# Side-chain replacements in a minibinder against a YbjN domain protein

The surface covered by the binder consisted mainly of β-strands, bordered by loops, on a YbjN domain-containing protein from Bacillales. Aromatic and aliphatic side chains lay on these strands among many charged and polar ones. The binder, a helical protein of 85 residues, approached them with its third, fourth and fifth helices. All structures and binding changes described here were computed predictions, not experimental observations.

Target sequence: MSNVAEFRDFLTSEKIYMNELNEDGTTFFRAEQKLKDGWKVLLVFAFNQDENVADLFCFNVAELKNPDKMQAVHTLLNEYNANFRYSKLYEENGTISIRYSYSIEGEFIPDLAFRKLIMLLETAQQVYPRLMEVIWS

Starting binder sequence: GLKEKVLRFEATDDDIRELANLLSPDEQKQLIKAASKAAAEQPGSQKARDFMNRFFFTLVDHVPEARQEQVREWAQLSEYLARRQ

The two are predicted to dock like this:
């Protein structure tokens, strides 16, 4: 059974809804989630074509439309990245997101993989208030 | 054309607004993918980086509210696909 199929079966068995999409050889599982403050983020679990690399994201944690704050945001992200063991925060084209990637070696364990995705959501929830303070200061 | 201005990172906000009104959702998705690919092929270009920031936010702002989240998702996934590995 493919790793994609195992993850799909796990989600179904747990009654977790994630929308499945295949694009350019990559299979995405996507779900919107609200932070406590009501802000919406996009959780994504992606398998490459060979299903041996997992790329996990929490997209759109914050939006930085005013470039005057870019340096302050980058400094804050660097401080967070020095502190978080696994979650990587980054700014790209004005959007702040979080990612974690790993090679799938040996048996794929869907429950563990899903918990890694939840870790990114938890990181987003933790960093969101300070990001907003810096962006809007 | 307007699409070619986007791919050269030269489209104005007015150009992007016009494209948002003219293009079907599928055409918008393909333009986002093409722009992301073009930018990924010039990783050191400040022009491309500055344009892409403005392009995505401007496009999202000028599609109907019901589609803004979809367009934002397309932008994010397209950036990943263009630059992965």
């Amino acid at each position: 059974m493919s790793n994609v199929a195992e993850f799909r079966d796990f989600l179904t068995s747990e009654k977790i809804y994630m929308n499945e999409l295949n694009e350019d050889g990559t299979t995405f599982f996507r779900a919107e989630q609200k932070l406590k403050d009501g802000w919406k983020v996009l959780l994504v679990f992606a398998f490459n074509q060979d299903e041996n690399v997992a790329d996990l994201f929490c997209f759109n944690v914050a939006e930085l439309k005013n470039p005057d704050k870019m340096q302050a945001v980058h400094t804050l992200l660097n401080e967070y990245n020095a502190n978080f063991r696994y979650s990587k925060l980054y700014e790209e084209n004005g959007t702040i997101s979080i990612r974690y990637s790993y090679s799938i070696e040996g048996e794929f364990i869907p429950d563990l993989a899903f918990r890694k995705l939840i870790m990114l959501l938890e990181t987003a929830q933790q960093v969101y208030p300070r990001l907003m303070e810096v962006i809007w200061s | 054309g307007l699409k070619e201005k986007v791919l050269r990172f030269e489209a104005t906000d007015d150009d992007i607004r016009e494209l948002a009104n003219l293009l079907s959702p599928d055409e918008q998705k393909q333009l986002i993918k093409a722009a992301s690919k073009a930018a990924a092929e010039q990783p050191g270009s400040q022009k491309a980086r500055d344009f892409m920031n403005r392009f995505f936010f401007t496009l999202v702002d000028h599609v109907p509210e019901a589609r803004q989240e979809q367009v934002r998702e397309w932008a994010q996934l397209s950036e990943y696909l263009a630059r992965r590995q």

Each mutant was made from the best binder up to that point, called the parent sequence, and compared with it. Replacements always refer to the binder, as do other residues unless identified as the target's.

## R72H and L81N

With R72H and L81N, both in helix 5, predicted binding was much weaker. In the parent sequence, R72 lay against target N60 and formed a salt bridge with target E63, while L81 rested on target E23 and F28. The mutant could not be placed reliably on the target, so its contacts offered no explanation. Neither replacement was kept.

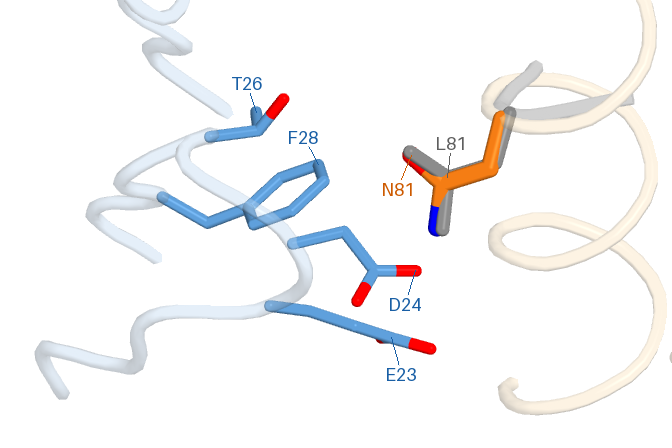
L81N beside target E23, D24, T26 and F28, with the old side chain in gray, the new one in orange and target residues in blue. Each close-up shows one of several predicted models, with close polar atoms joined by dashes; the text counts only contacts that most of the models share.

## R83S

The helix 5 replacement R83S was predicted to be tolerated. Arginine had formed a salt bridge with target E92, whereas the short serine made no lasting contact. That ion pair apparently contributed little, as is common when water competes for the charges. The parent sequence was retained.

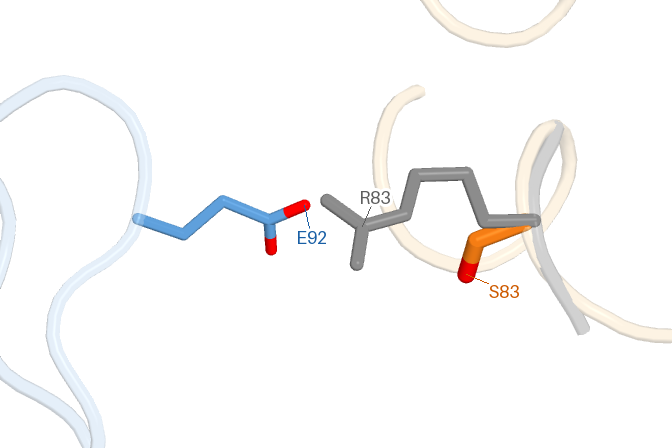
R83S next to target E92.

## D61E and R84E

Combining D61E in helix 4 with R84E in the terminal loop left the prediction about level, and neither was adopted. D61 had only grazed target K65, while R84 had hydrogen-bonded to target T26 and the backbone of target D24. Neither glutamate engaged the target steadily, suggesting that those hydrogen bonds were dispensable.

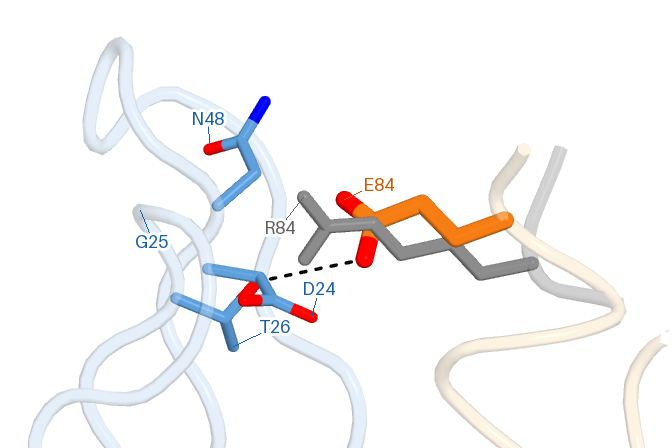
R84E with target D24, G25, T26 and N48.

## R72Y

The R72Y mutant came out behind in the prediction and was set aside. Tyrosine lay against target E63 but could not reproduce arginine's salt bridge to it, and the contact with target N60 disappeared. Binder N53 also lost its hydrogen bond to the backbone of target N93. Removing a positive charge from beside the carboxylate was a plausible cause.

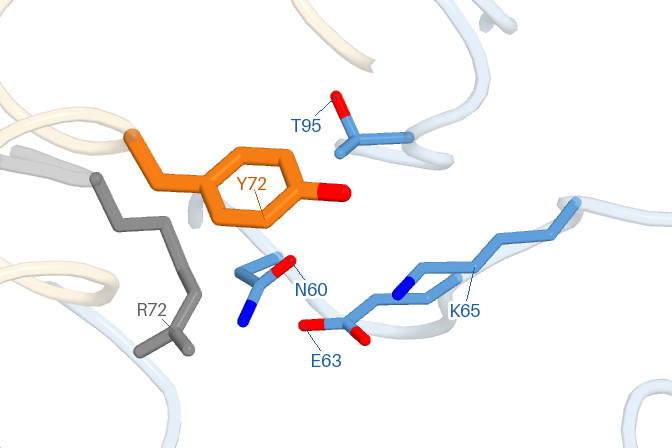
R72Y among target N60, E63, K65 and T95.

## L77I

Predicted binding was essentially unchanged by L77I in helix 5. Leucine had touched target F28 and V44, whereas its β-branched isomer held only F28. Binder R84 also lost its hydrogen bond to the target D24 backbone. Nonpolar contact with the aromatic ring may have been sufficient here, but the parent sequence kept leucine.

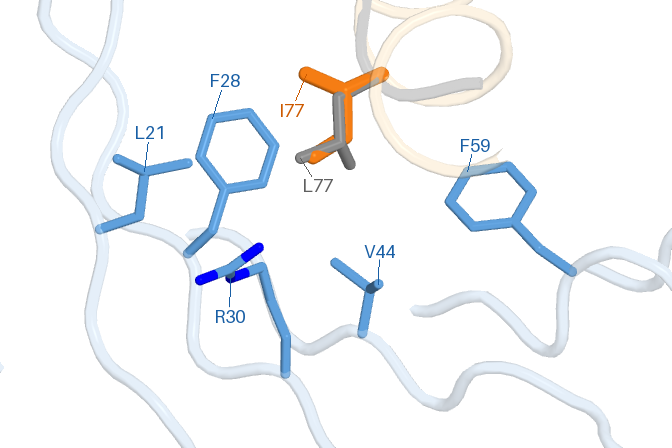
L77I facing target L21, F28, R30, V44 and F59.

## Q76Y

Q76Y, in helix 5, was predicted to be advantageous. Glutamine had contacted only target F59. Tyrosine preserved that contact, extended to target N60 and T95, and hydrogen-bonded to N60, while binder E79 settled against target E92. A broad ring with a polar tip probably suited this boundary between aromatic and polar surface. The mutant became the parent sequence.

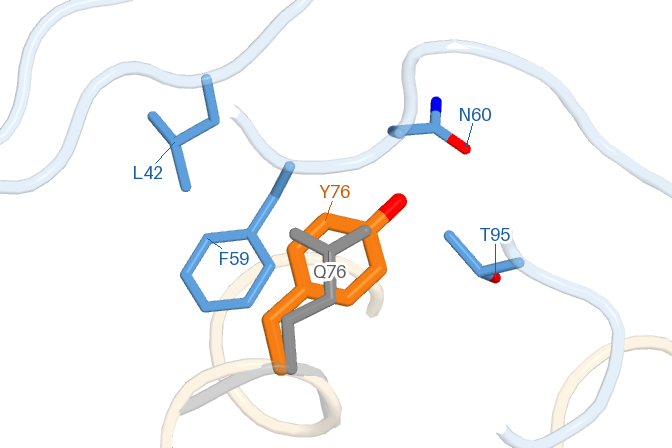
Q76Y with target L42, F59, N60 and T95.

## Y76T and E79I

The helix 5 pair Y76T and E79I came out far behind in the prediction and was dropped. Threonine reached target F59 but not N60 or T95. Isoleucine removed an acidic group from beside target E92, yet could not keep glutamate's hydrogen bond to target N93. Among other shifts, binder K29 lost its salt bridge to target E23. Losing the ring probably mattered, although its share could not be separated.

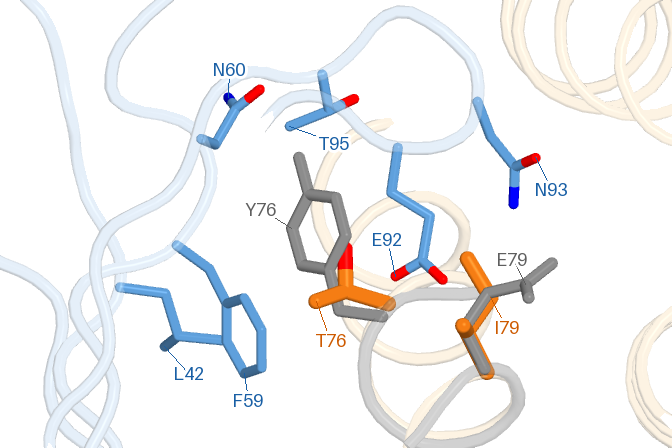
Y76T and E79I near target F59, N60, E92, N93 and T95.

## E69R

The charge reversal E69R in helix 5 made no appreciable difference to predicted binding. Glutamate had paired with target K40 while sitting near the like charge of target E32; arginine paired with E32 instead. With both charges available on the target, one salt bridge may simply have substituted for another. The parent sequence stood.

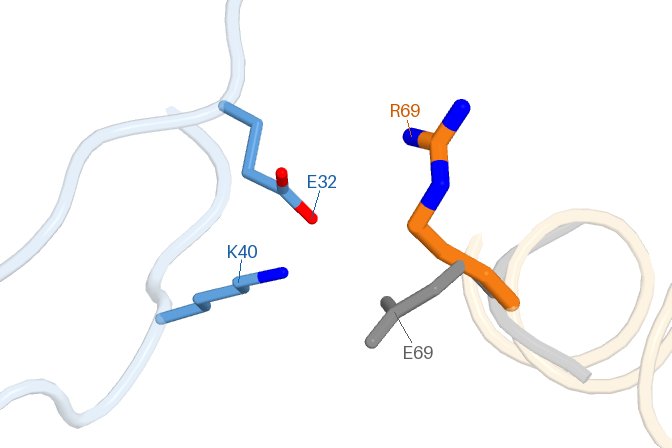
E69R alongside target E32 and K40.

## R72Y in the presence of Y76

Introduced into the parent sequence carrying Y76, R72Y was again expected to hurt. This time tyrosine hydrogen-bonded to target E63, where arginine had made a salt bridge. A neutral donor thus seemed an inadequate substitute for a charged partner, and arginine stayed.

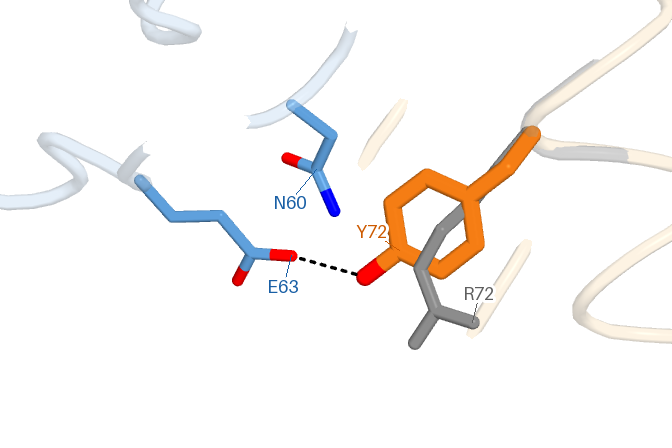
R72Y near target N60 and E63.

## E69D

Predicted binding was stronger with E69D, which was carried forward. Aspartate, shorter by a methylene group, kept both the salt bridge to target K40 and the proximity to target E32. In helix 4, binder F57 gained contact with target L64, and N53 lost its hydrogen bond to the target N93 backbone. These contacts did not clearly explain the gain.

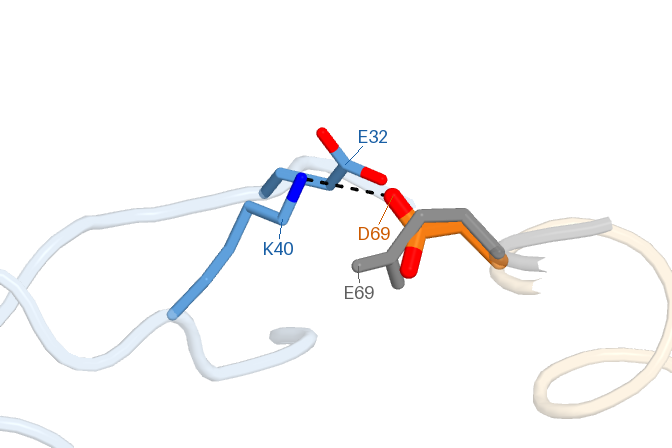
E69D with target E32 and K40.

## N53A and R83N

The mutant bearing N53A in helix 4 and R83N in helix 5 came out ahead in the prediction and became the parent sequence. Alanine rested against target N93 as asparagine had, while position 83 gave up its salt bridge and only brushed target E92. Alanine's preference for helices may have helped, but neither replacement was tested alone.

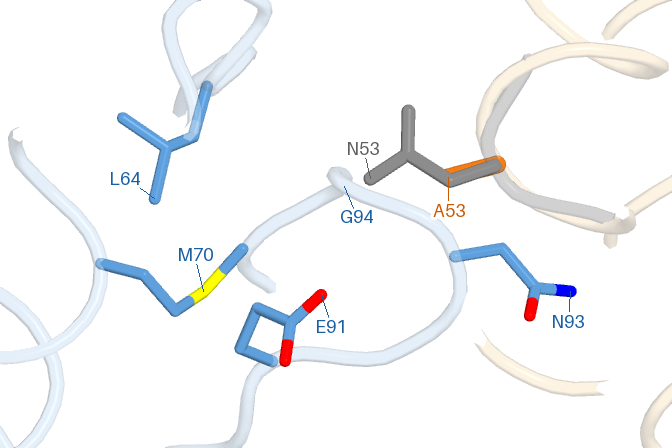
N53A near target L64, E91, N93 and G94.

## Y76K and L77E

Together, Y76K and L77E were predicted to be damaging and were not kept. Lysine still touched target F59 and made hydrogen bonds to target T95 and the E92 backbone, but lost target L42 and N60. Glutamate stayed on target F28 and exchanged contact with target V44 for a salt bridge to target R30. The new polar bonds may not have repaid the cost of stripping water from charges over a largely nonpolar patch.

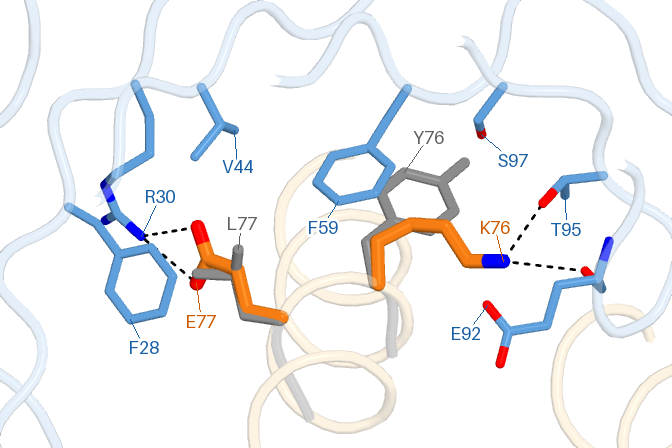
Y76K and L77E with target F28, R30, V44, F59, E92 and T95.

## A53G and E73D

Predicted binding became far weaker with A53G in helix 4 and E73D in helix 5, so the parent sequence remained. Glycine scarcely reached target N93. Aspartate still touched target L42, but lost glutamate's salt bridge to target R30 and lay near the negative charge of target E32. Greater helix flexibility, poorer charge pairing or both could have been responsible.

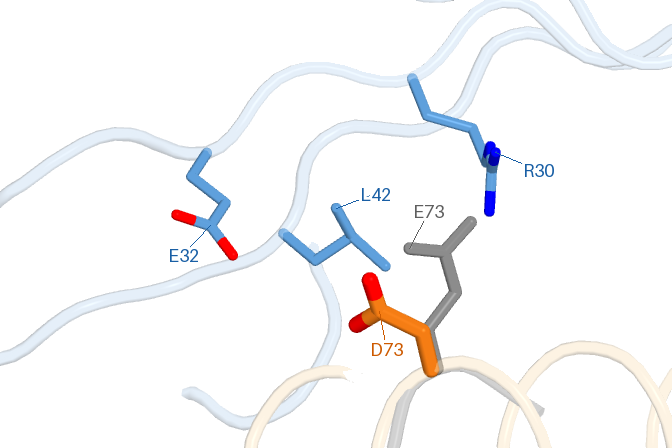
E73D beside target R30, E32 and L42.

## F56H and E79N

F56H in helix 4 and E79N in helix 5 were jointly expected to help, and both entered the parent sequence. Histidine, like phenylalanine, only skimmed target N93 and T95. Asparagine stayed against target E92 without a repelling charge, although the hydrogen bond to target N93 was lost. Binder M52 also gained contact with target N93, and D61 formed a salt bridge with target K65. Relief of repulsion was a reasonable explanation, though not one that this pair could establish.

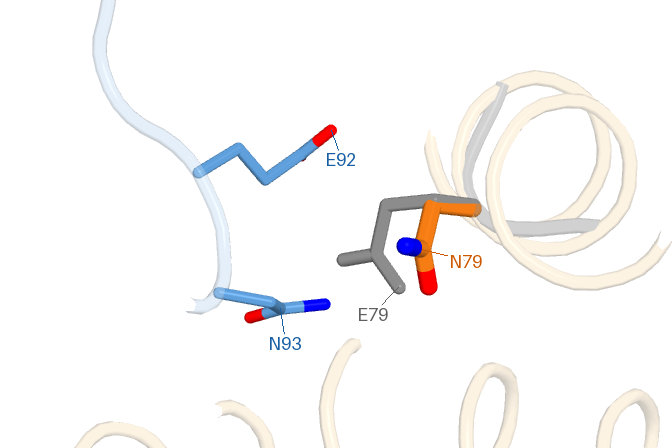
E79N next to target E92 and N93.

## D69K and Y76W

The prediction put the mutant with D69K and Y76W behind the parent sequence, which was retained. Lysine paired with target E32 in place of K40. Tryptophan covered target L42, F59, N60 and T95 but lacked tyrosine's hydrogen bond to N60, and the bridge from binder D61 to target K65 disappeared. Since arginine had been tolerated at position 69, suspicion fell more on tryptophan, without proof.

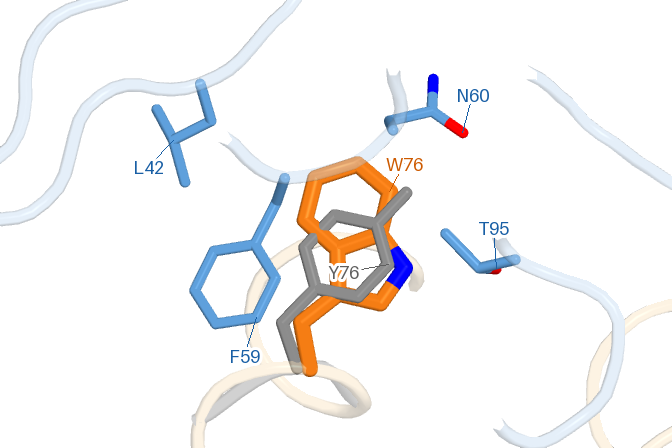
Y76W over target L42, F59, N60 and T95.

## R72V and R84E

R72V with R84E was predicted to be severely damaging, and the pair was discarded. Valine, short and uncharged, lost the salt bridge to target E63 and found no stable partner. E84 traded arginine's hydrogen bonds for a salt bridge to target R99, while binder M52, N79 and L81 also lost contacts. The earlier tolerance of R84E and the setbacks with R72Y pointed to position 72 as the likelier cause.

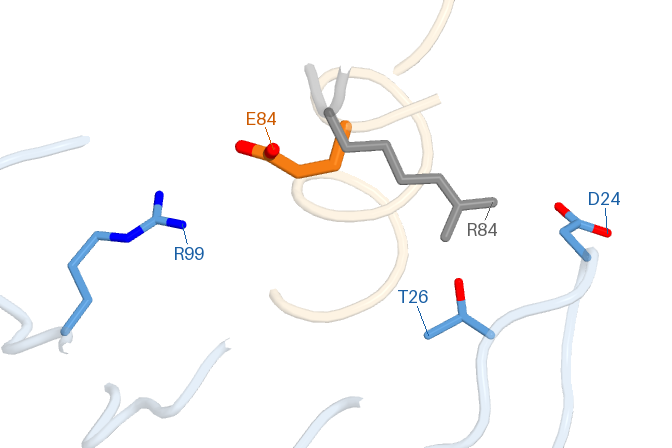
R84E among target D24, T26 and R99.

## F57K and Y76V

Much weaker binding was predicted for F57K in helix 4 combined with Y76V, and neither was adopted. Binder F57 had nestled against target E63, L64, K65 and G94, none of which lysine held. Valine at position 76 retained only target F59. Removing both rings probably cost too much close-fitting surface, though their separate contributions were unresolved.

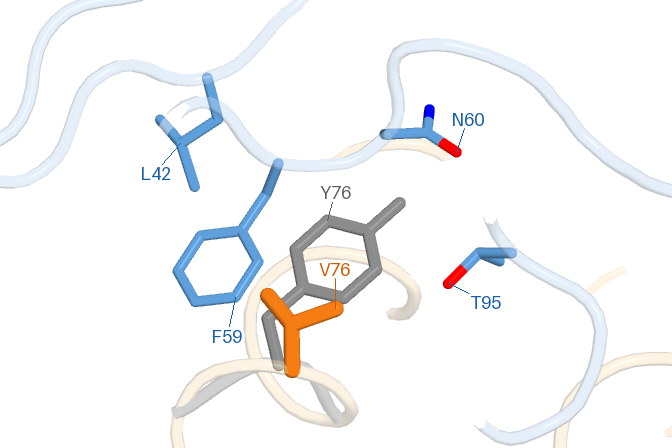
Y76V facing target L42, F59, N60 and T95.

## D69N and L77A

The combination of D69N and L77A was expected to hurt, leaving the parent sequence in place. Neutral asparagine lost the salt bridge to target K40, and alanine fell short of target F28 and V44. Binder K33 also lost its pairing with target D24. Either the missing charge pairs or the uncovered nonpolar surface could have accounted for the decline.

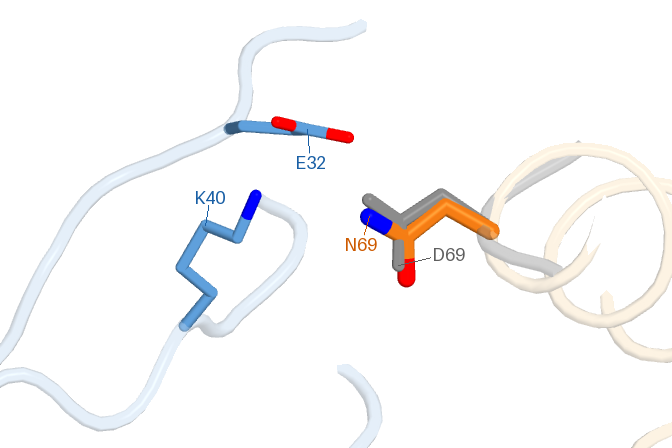
D69N near target E32 and K40.

## The resulting design

The best design overall carried N53A, F56H, E69D, Q76Y, E79N and R83N. It came out far ahead of the starting binder in the prediction, and its interface was modelled with confidence.

Final binder sequence: GLKEKVLRFEATDDDIRELANLLSPDEQKQLIKAASKAAAEQPGSQKARDFMARFHFTLVDHVPEARQDQVREWAYLSNYLANRQ

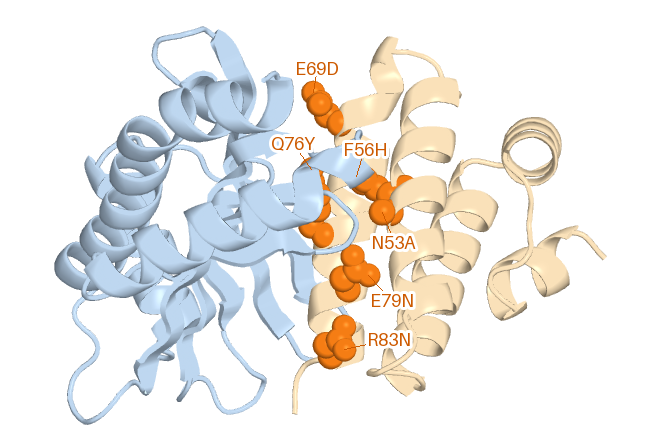
The whole final complex, with the target in pale blue, the binder in pale orange and side chains that differ from the start as orange spheres.

## What the predictions favored

Helix 5 carried most of the modelled interface. The predictions favored tyrosine at position 76, covering target F59 and hydrogen-bonding to target N60, and arginine at 72, paired with target E63. Leucine or isoleucine served at 77, against target F28. Aspartate did best at 69, although a positive charge was tolerated there.

Evidence from paired replacements was less direct. It supported glutamate at 73 to reach target R30, a neutral polar residue at 79 beside target E92, and, in helix 4, alanine at 53 and phenylalanine at 57 against the target's loops. Leucine at 81 was changed only together with R72. Binder Y80, which lay on target F28, A46 and F57 and hydrogen-bonded to target D55, was never varied, nor were K29 and K33 opposite the acidic target residues E23 and D24.

The arginines at 83 and 84 appeared dispensable. The predictions disfavored removing the charge at 72, along with combinations that shortened the side chain at 73, removed the ring at 57, or put small or charged residues at 76 and 77.